Substitutions in a minibinder against a Pedobacter DUF4136 protein

The target is a DUF4136 domain-containing protein from Pedobacter.

Target sequence: MNHLKFLILTLVLFFCVNKSNAQVDHLEPVGGIFDVYSFQFDYYSSVRKVLFNGLTDDPEIRFLVMPSFSPENVLDVIKDEEKDKYYIEYHIAEQSIWYSKNKADVKISKFRKQLSKSSVALIKNLYRTAIFNSRFIQKESLGVDGTQYFFSINDSGLKTGTVWSPGEKSLMRELVEVGYGLIEFAKSDKVEINNDLVERITNLTIKLK

Starting binder sequence: MREIPVTQAMMDAFVRFLIEEKGIPESELDRMEIDDPRFFSLFREFLRYYFGIDPDDVDFPWSEDGGFLLIRLRR

Modelled complex:
């Protein structure tokens, strides 16, 4: 066990160093995250059936986190049309689905609370700005250890952008950190996102323009 | 003996390699199963291209618990 973990860590450091010069201030546009090829289907269908269980196919906002070695998780903002209210929903696998023996048996922790219309508008504006400014980036060496992030909004259909493990000082790292702030809100007992997070969202939206 | 984990990110990189470097049509990728002999031949080329690994030094053990999750180096 310790030998394998040490070897994996050594490989991770090598690949991280190889990507140190990549500038990641834009998302890349992607189509459907579940539109995959035959040899990828078992994993992605498991993610869809297990992690996304009970989630809509048409969220207003989605932040999907797919790490190499830790539990997959997803945060949605949804609209309840009947109640004219918005809810934030957070699902996290209790263990990595990729590495699980029986992927269908992976347990999911779920969080759900109301989110104000003004907060939804603020977050959606940030995500719209980031997604609509997305562009294809010159291909570089990809790491083995890291996290693939997906950001989606409903804007006449679901629009999605993605980024792989953006660097500490990049605009896309700031976008990821906003997403983590929303996850912490979803897990908390607070009724509204705090002013610091509002300011971070606002400032990042301005930077991305 | 050294082992490299197969990750979801590695599979995504493999797909990009097949399309962008090998020029394999997406319709052909849709028909490629993991038990296709061509799959592992191309995966060896991918390992050489991205990681500099000699294709002759690589084994792909099949995990009873999860299938293709490890790359084993003979040297």
């Amino acid at each position: 066990m310790n030998h394998l973990k040490f070897l994996i860590l050594t490989l991770v450091l090598f690949f991280c160093v190889n990507k140190s010069n990549a500038q990641v201030d834009h998302l890349e546009p992607v189509g459907g995250i579940f539109d995959v090829y035959s040899f990828q289907f078992d994993y992605y269908s498991s993610v869809r059936k297990v992690l996304f269980n009970g989630l809509t196919d048409d969220p207003e906002i989605r932040f999907l986190v797919m790490p190499s070695f830790s539990p997959e998780n997803v945060l949605d903002v949804i609209k309840d049309e009947e109640k004219d209210k918005y809810y934030i929903e957070y699902h996290i696998a209790e263990q990595s689905i990729w590495y699980s023996k029986n992927k269908a048996d992976v347990k999911i922790s779920k969080f759900r609370k109301q989110l104000s219309k003004s907060s939804v508008a603020l977050i959606k504006n940030l995500y719209r700005t980031a997604i609509f400014n997305s562009r294809f980036i010159q291909k570089e060496s990809l790491g083995v250890d890291g996290t693939q992030y997906f950001f989606s909004i409903n804007d006449s259909g679901l629009k999605t952008g993605t980024v792989w493990s953006p660097g500490e000082k990049s605009l896309m790292r700031e976008l990821v950190e906003v997403g983590y702030g929303l996850i912490e809100f979803a897990k908390s007992d607070k009724v509204e996102i705090n002013n610091d997070l509002v300011e971070r969202i606002t400032n990042l939206t301005i930077k991305l323009k | 003996m050294r082992e490299i984990p197969v990750t979801q990110a590695m599979m995504d990189a493999f797909v990009r390699f097949l399309i962008e470097e090998k020029g394999i049509p997406e319709s052909e990728l849709d028909r490629m199963e993991i038990d296709d002999p061509r799959f592992f031949s191309l995966f060896r080329e991918f390992l050489r291209y991205y990681f500099g690994i000699d294709p002759d030094d690589v084994d792909f053990p099949w995990s009873e618990d999860g299938g293709f999750l490890l790359i084993r180096l003979r040297r």

All structures here are computed, so every effect on binding is a prediction and not a measurement.

Design 1. The starting binder receives T7->L and E33->Q. T7, just before helix 1, rests against target S68, F69 and V144 and hydrogen-bonds to the V144 backbone, while loop residue E33 only grazes target S38. The result is a far poorer predicted binder, and both substitutions are dropped. It has no reliable placement on the target. Leucine is larger than threonine and lacks its hydroxyl, which may matter in this snug site, but its effect cannot be separated from that of E33->Q.

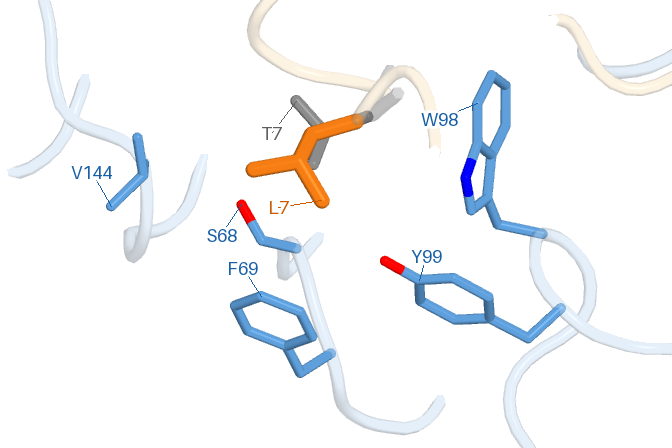
T7->L beside target S68, F69, W98, Y99 and V144, with the old side chain in gray, the new one in orange and target residues in blue. These views use one predicted model apiece and draw its polar contacts as dashes; a bond that most other predictions lack is treated as absent in the text.

Design 2. M11->E, L73->I and R75->Q are made together. M11 in helix 1 lies against target F39 and W98, whereas L73 and R75, near the C terminus, make no lasting target contact. This is a better predicted binder and becomes the best design so far. E11 still meets both aromatic rings, presumably through its methylene groups, and I73 and Q75 stay off the interface. Target Y99 loses a hydrogen bond to the backbone of binder V6 but gains contact with binder P5 and F68, and the backbone of binder D65 now bonds to target K101. These adjustments may contribute, though no one substitution can be credited.

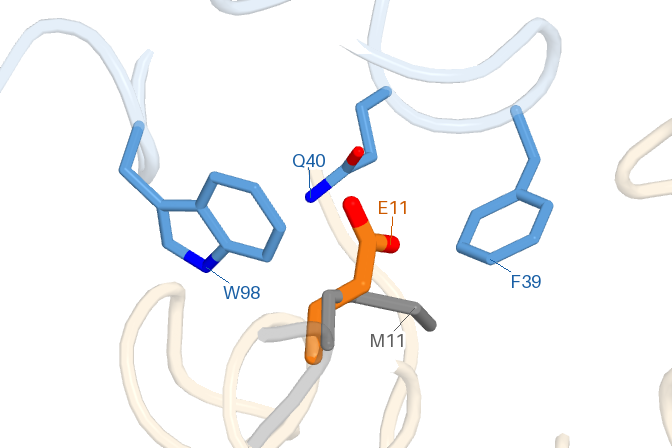
M11->E with target F39, Q40 and W98.

Design 3. P55->E changes a binder loop residue that has no regular contact with the target. It gives a much poorer predicted binder, with no dependable binding mode, so P55 stays. Contacts do not explain the loss. Proline restricts the backbone, and it may hold this loop in a shape that supports the binder's fold.

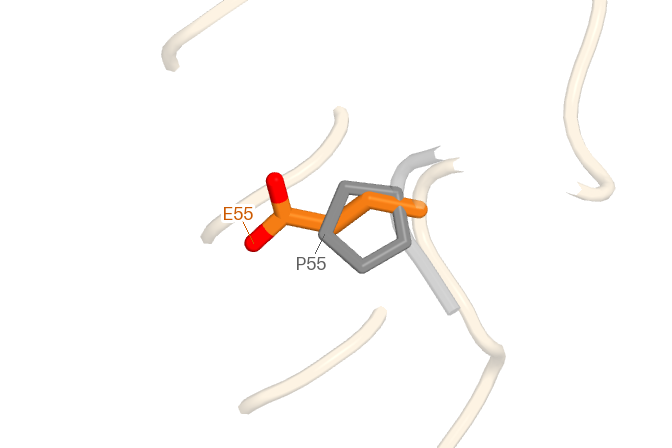
P55->E, with no target residue near enough to draw.

Design 4. E26->P is paired with G67->A. E26 in helix 2 touches and hydrogen-bonds to target Y37, and loop residue G67 skims target W98, Y99, S100, K101 and K103. The pair makes a better predicted binder and is carried forward. P26 lies against target Y37 without the hydrogen bond, and A67 settles against target K101. Proline rings often sit well on aromatic rings, and alanine adds a methyl group while limiting loop motion. Either could account for the gain.

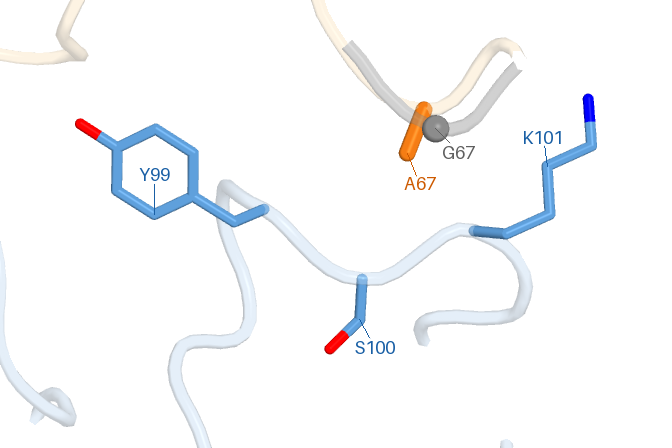
G67->A with target Y99, S100 and K101.

Design 5. This design combines R2->E, P5->R and F68->Y. In strand 1, R2 has no stable target contact and P5 touches target F69 and Y99. Loop residue F68 also leans on target Y99. Compared with the best design so far, it is a far poorer predicted binder and is set aside. Its position on the target is too uncertain to assign contacts. A long, charged arginine may fit badly where proline met two aromatic rings, although the other substitutions could also be responsible.

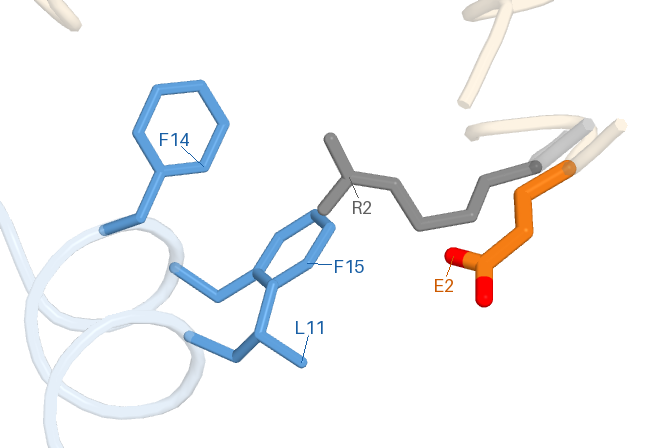
R2->E, overlaid on the earlier design's pose, with target L11, F14 and F15.

Design 6. T7->I, D12->M and R16->Q alter helix 1 and the loop leading into it. T7 contacts target S68 and F69, D12 hydrogen-bonds to target Q40 and Y44, and R16 brushes target E28. A far poorer predicted binder results, with no trustworthy pose, and none of the substitutions is kept. Methionine cannot reproduce the hydrogen bonds of aspartate, a plausible cost. Position 7 also takes a larger nonpolar side chain, as in design 1, so the cause remains open.

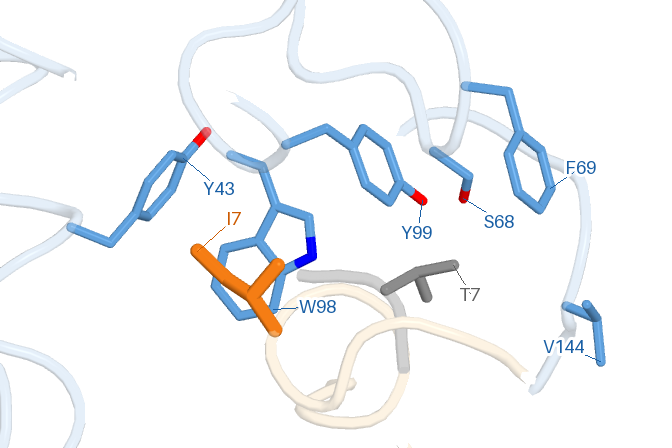
T7->I, overlaid on the earlier design's pose, with target Y43, S68, F69, W98, Y99 and V144.

Design 7. The substitutions are A13->G in helix 1 and F51->S in helix 3. A13 touches target L142, and F51 covers target L142 and V144. The design is a poorer predicted binder and is not retained. G13 scarcely reaches target L142, S51 holds no target contact, and the binder shifts position. Both substitutions take nonpolar surface away from the same hydrophobic patch, which probably explains the loss. Glycine may also loosen the helix.

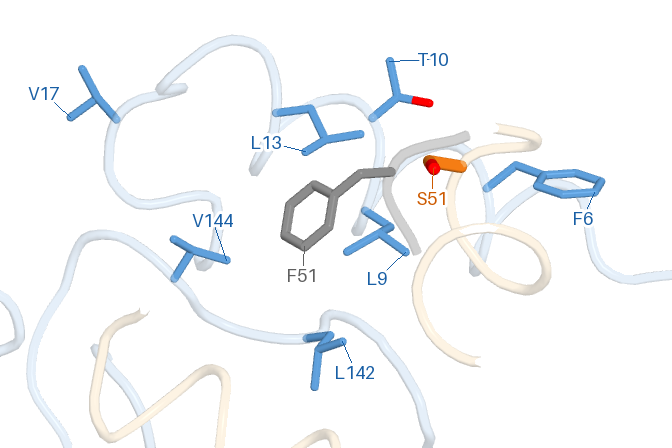
F51->S with nearby target residues, including F6, L9, L13, L142 and V144.

Design 8. F46->M and F68->Q replace two binder phenylalanines. F46 in helix 3 sits against target L142, and F68 against target Y99. Together they yield a much poorer predicted binder, so both phenylalanines remain. No well-defined complex emerges. Flexible methionine and polar glutamine may be weak substitutes for flat, rigid rings at these contacts, but the design does not show which loss matters more.

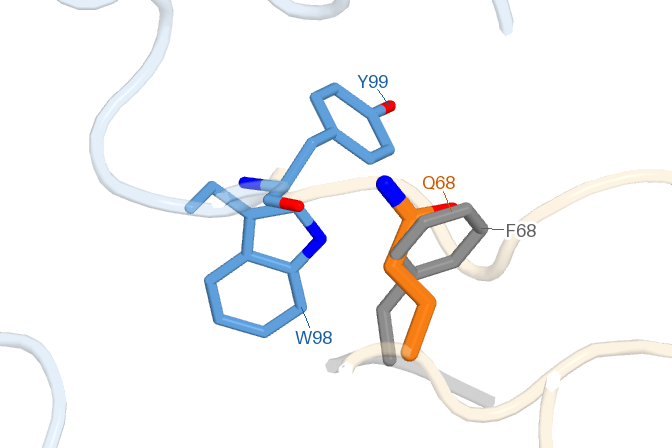
F68->Q, overlaid on the earlier design's pose, with target W98 and Y99.

Design 9. E11->P comes with L29->T. E11 contacts target F39 and W98, and L29 in helix 2 contacts target Y37. This is a far poorer predicted binder, with no settled placement, and it is discarded. Proline lacks the backbone NH used in helical hydrogen bonds and could distort helix 1 at the center of the interface. The shorter threonine might also fail to reach target Y37.

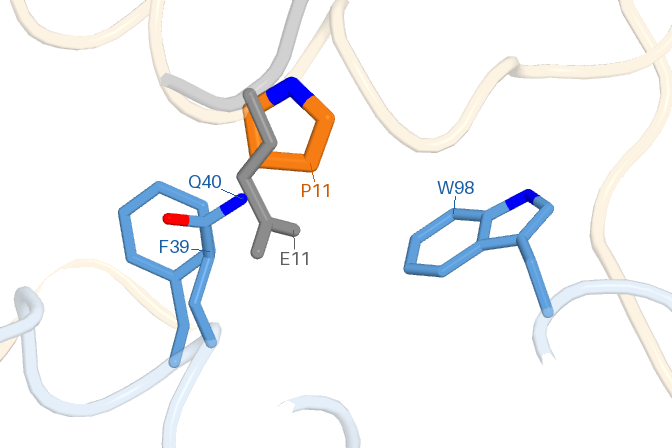
E11->P with target F39, Q40 and W98.

Design 10. F39->P is made alone in the binder's helix 3, where the phenylalanine touches the target's own F39. The substitution makes a poorer predicted binder and is left out. P39 has no persistent target contact, and binder F14 also loses its hold on target F39. At target S38, a hydrogen bond from binder E33 gives way to one from the backbone of binder D30. The likely cost is a disrupted aromatic cluster, perhaps with some helix strain from proline.

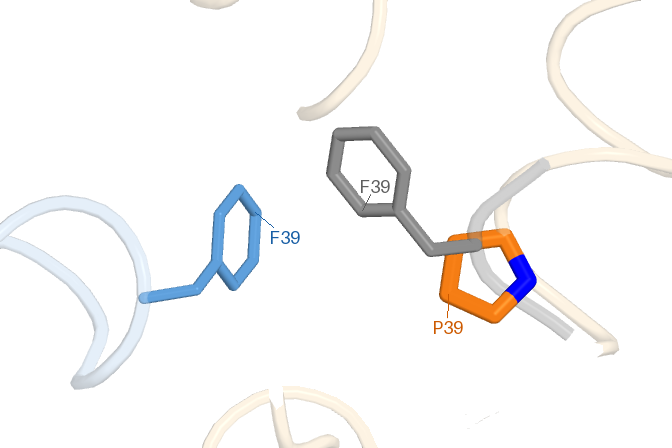
Binder F39->P beside the target's F39.

Design 11. E20->R reverses a charge in helix 1. E20 pairs with target K139 in the starting complex but has no consistent partner in the best design so far. With arginine, the design is a better predicted binder and becomes the new best. R20 forms salt bridges with target E28 and E140, while binder R16 gains packing against target E140 and binder F51 against target G143. The gain belongs to this single substitution, most likely because a long, positive side chain complements acidic residues that glutamate would repel.

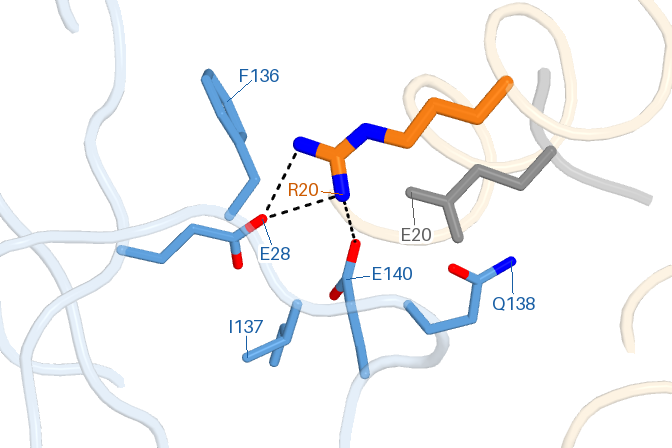
E20->R with target E28, F136, I137, Q138 and E140.

Design 12. M10->F, I19->L and D65->N are introduced together. In helix 1, M10 touches target V144 and I19 touches target Y37, while the backbone of loop residue D65 hydrogen-bonds to target K101. The outcome is a far poorer predicted binder, and all three are dropped. F10 keeps no target contact, L19 hardly meets target Y37, and N65 touches target K101 without the hydrogen bond. Binder F51 also leaves target G143. Side-chain shape seems to matter beyond hydrophobicity alone, and losing a negative charge near lysine may add to the cost.

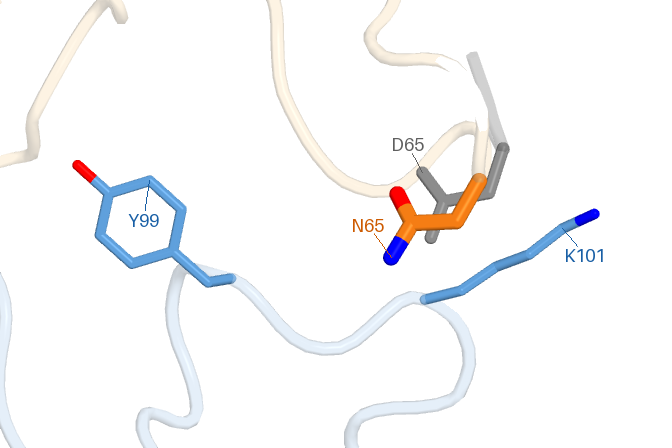
D65->N with target Y99 and K101.

Design 13. L29->K puts a charged side chain in helix 2, where leucine rests on target Y37. This design is a poorer predicted binder, so L29 is kept. K29 does not engage the target, and binder E33 loses its hydrogen bond to target S38. New contacts from binder I4 to target V144, and from binder L18 to target Y37 and F39, do not compensate. The site appears to prefer a nonpolar side chain, which is also consistent with the threonine in design 9.

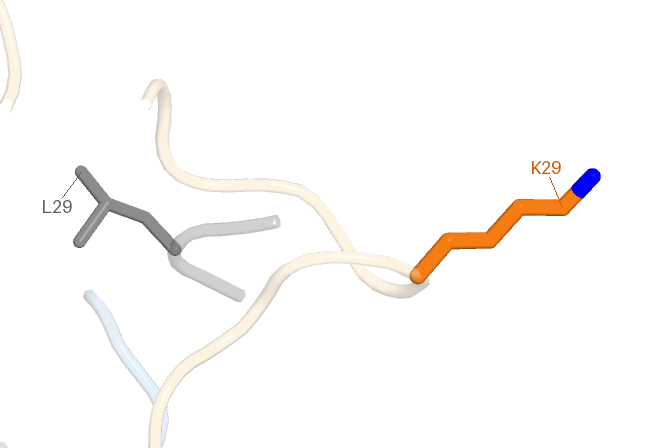
L29->K, with the old binder overlaid on the new pose and no target residue near enough to draw.

Design 14. E11->K reverses the charge of the helix 1 residue lying against target F39 and W98. Lysine gives a poorer predicted binder, and E11 stays. K11 keeps both contacts and adds a hydrogen bond to the backbone of target F39, while binder E33 loses its bond to target S38. The contacts at position 11 do not explain the result. Methionine, glutamate and lysine all reach the same rings, so charge or an indirect effect may separate them.

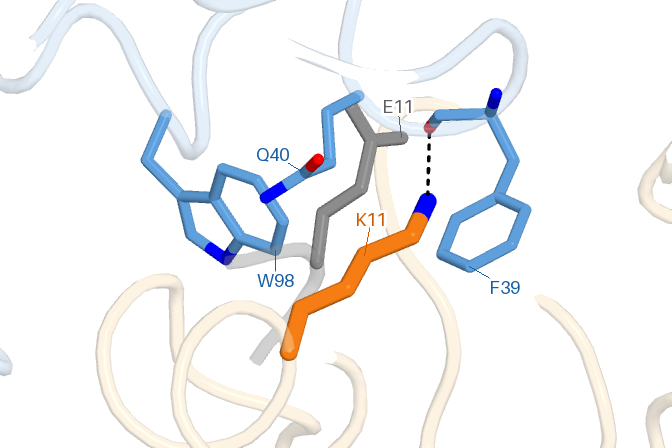
E11->K with target F39, Q40 and W98.

Design 15. T7->P is combined with R16->K. T7 touches target S68 and F69, and R16 lies along target E140 and forms a salt bridge with it. The combination is a far poorer predicted binder and is not adopted. P7 contacts target S68 and V144 but no longer F69, while K16 bridges to both target E28 and E140. Binder D30 gains a hydrogen bond to the backbone of target S38, and binder I53 meets target F15. However, binder M10, F14 and F51 lose their contacts with target V144, F39 and G143, respectively. Since charge pairing survives, disturbed packing from the proline is a plausible cause, though it is not isolated.

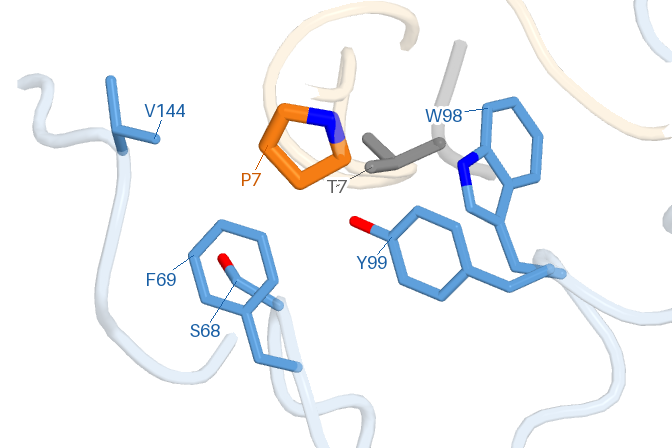
T7->P with target S68, F69, W98, Y99 and V144.

The best design overall is design 11, which carries M11->E, E20->R, E26->P, G67->A, L73->I and R75->Q. It is a far better predicted binder than the starting design, and its interface is modeled with confidence.

Final binder sequence: MREIPVTQAMEDAFVRFLIREKGIPPSELDRMEIDDPRFFSLFREFLRYYFGIDPDDVDFPWSEDGAFLLIRIRQ

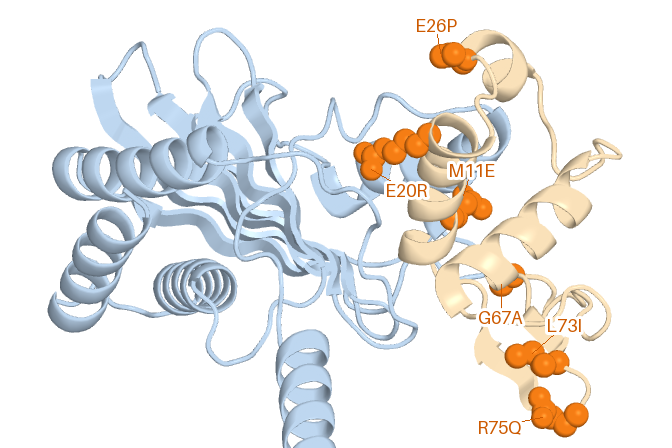
The whole final complex, with the target in pale blue, the binder in pale orange and side chains that differ from the start as orange spheres.

The predictions favor an interface carried by binder helix 1 and the loop before it, with polar groups matched to specific partners. These include threonine at position 7 beside target S68 and F69, Q8 bonding to the backbone of target M66 and P67, and D12 bonding to target Q40 and Y44. Q8 is never varied, and T7 and D12 change only alongside other residues. The evidence is more direct for glutamate over lysine at position 11 and for arginine at position 20, which faces target E28 and E140.

Around this helix, the predictions favor well-fitted nonpolar side chains. Binder I19, P26 and L29 cover target Y37, and binder F14 and F39 meet target F39. Binder M10, A13, F46 and F51 cover the target stretch from L142 to V144, and binder P5 and F68 flank target Y99. Within this group, single substitutions support L29 and F39, while the rest rely on combined substitutions or contacts alone. The predictions argue against shrinking these side chains or making them polar, placing proline at binder positions 7, 11 or 39, and replacing binder P55 merely because it does not touch the target.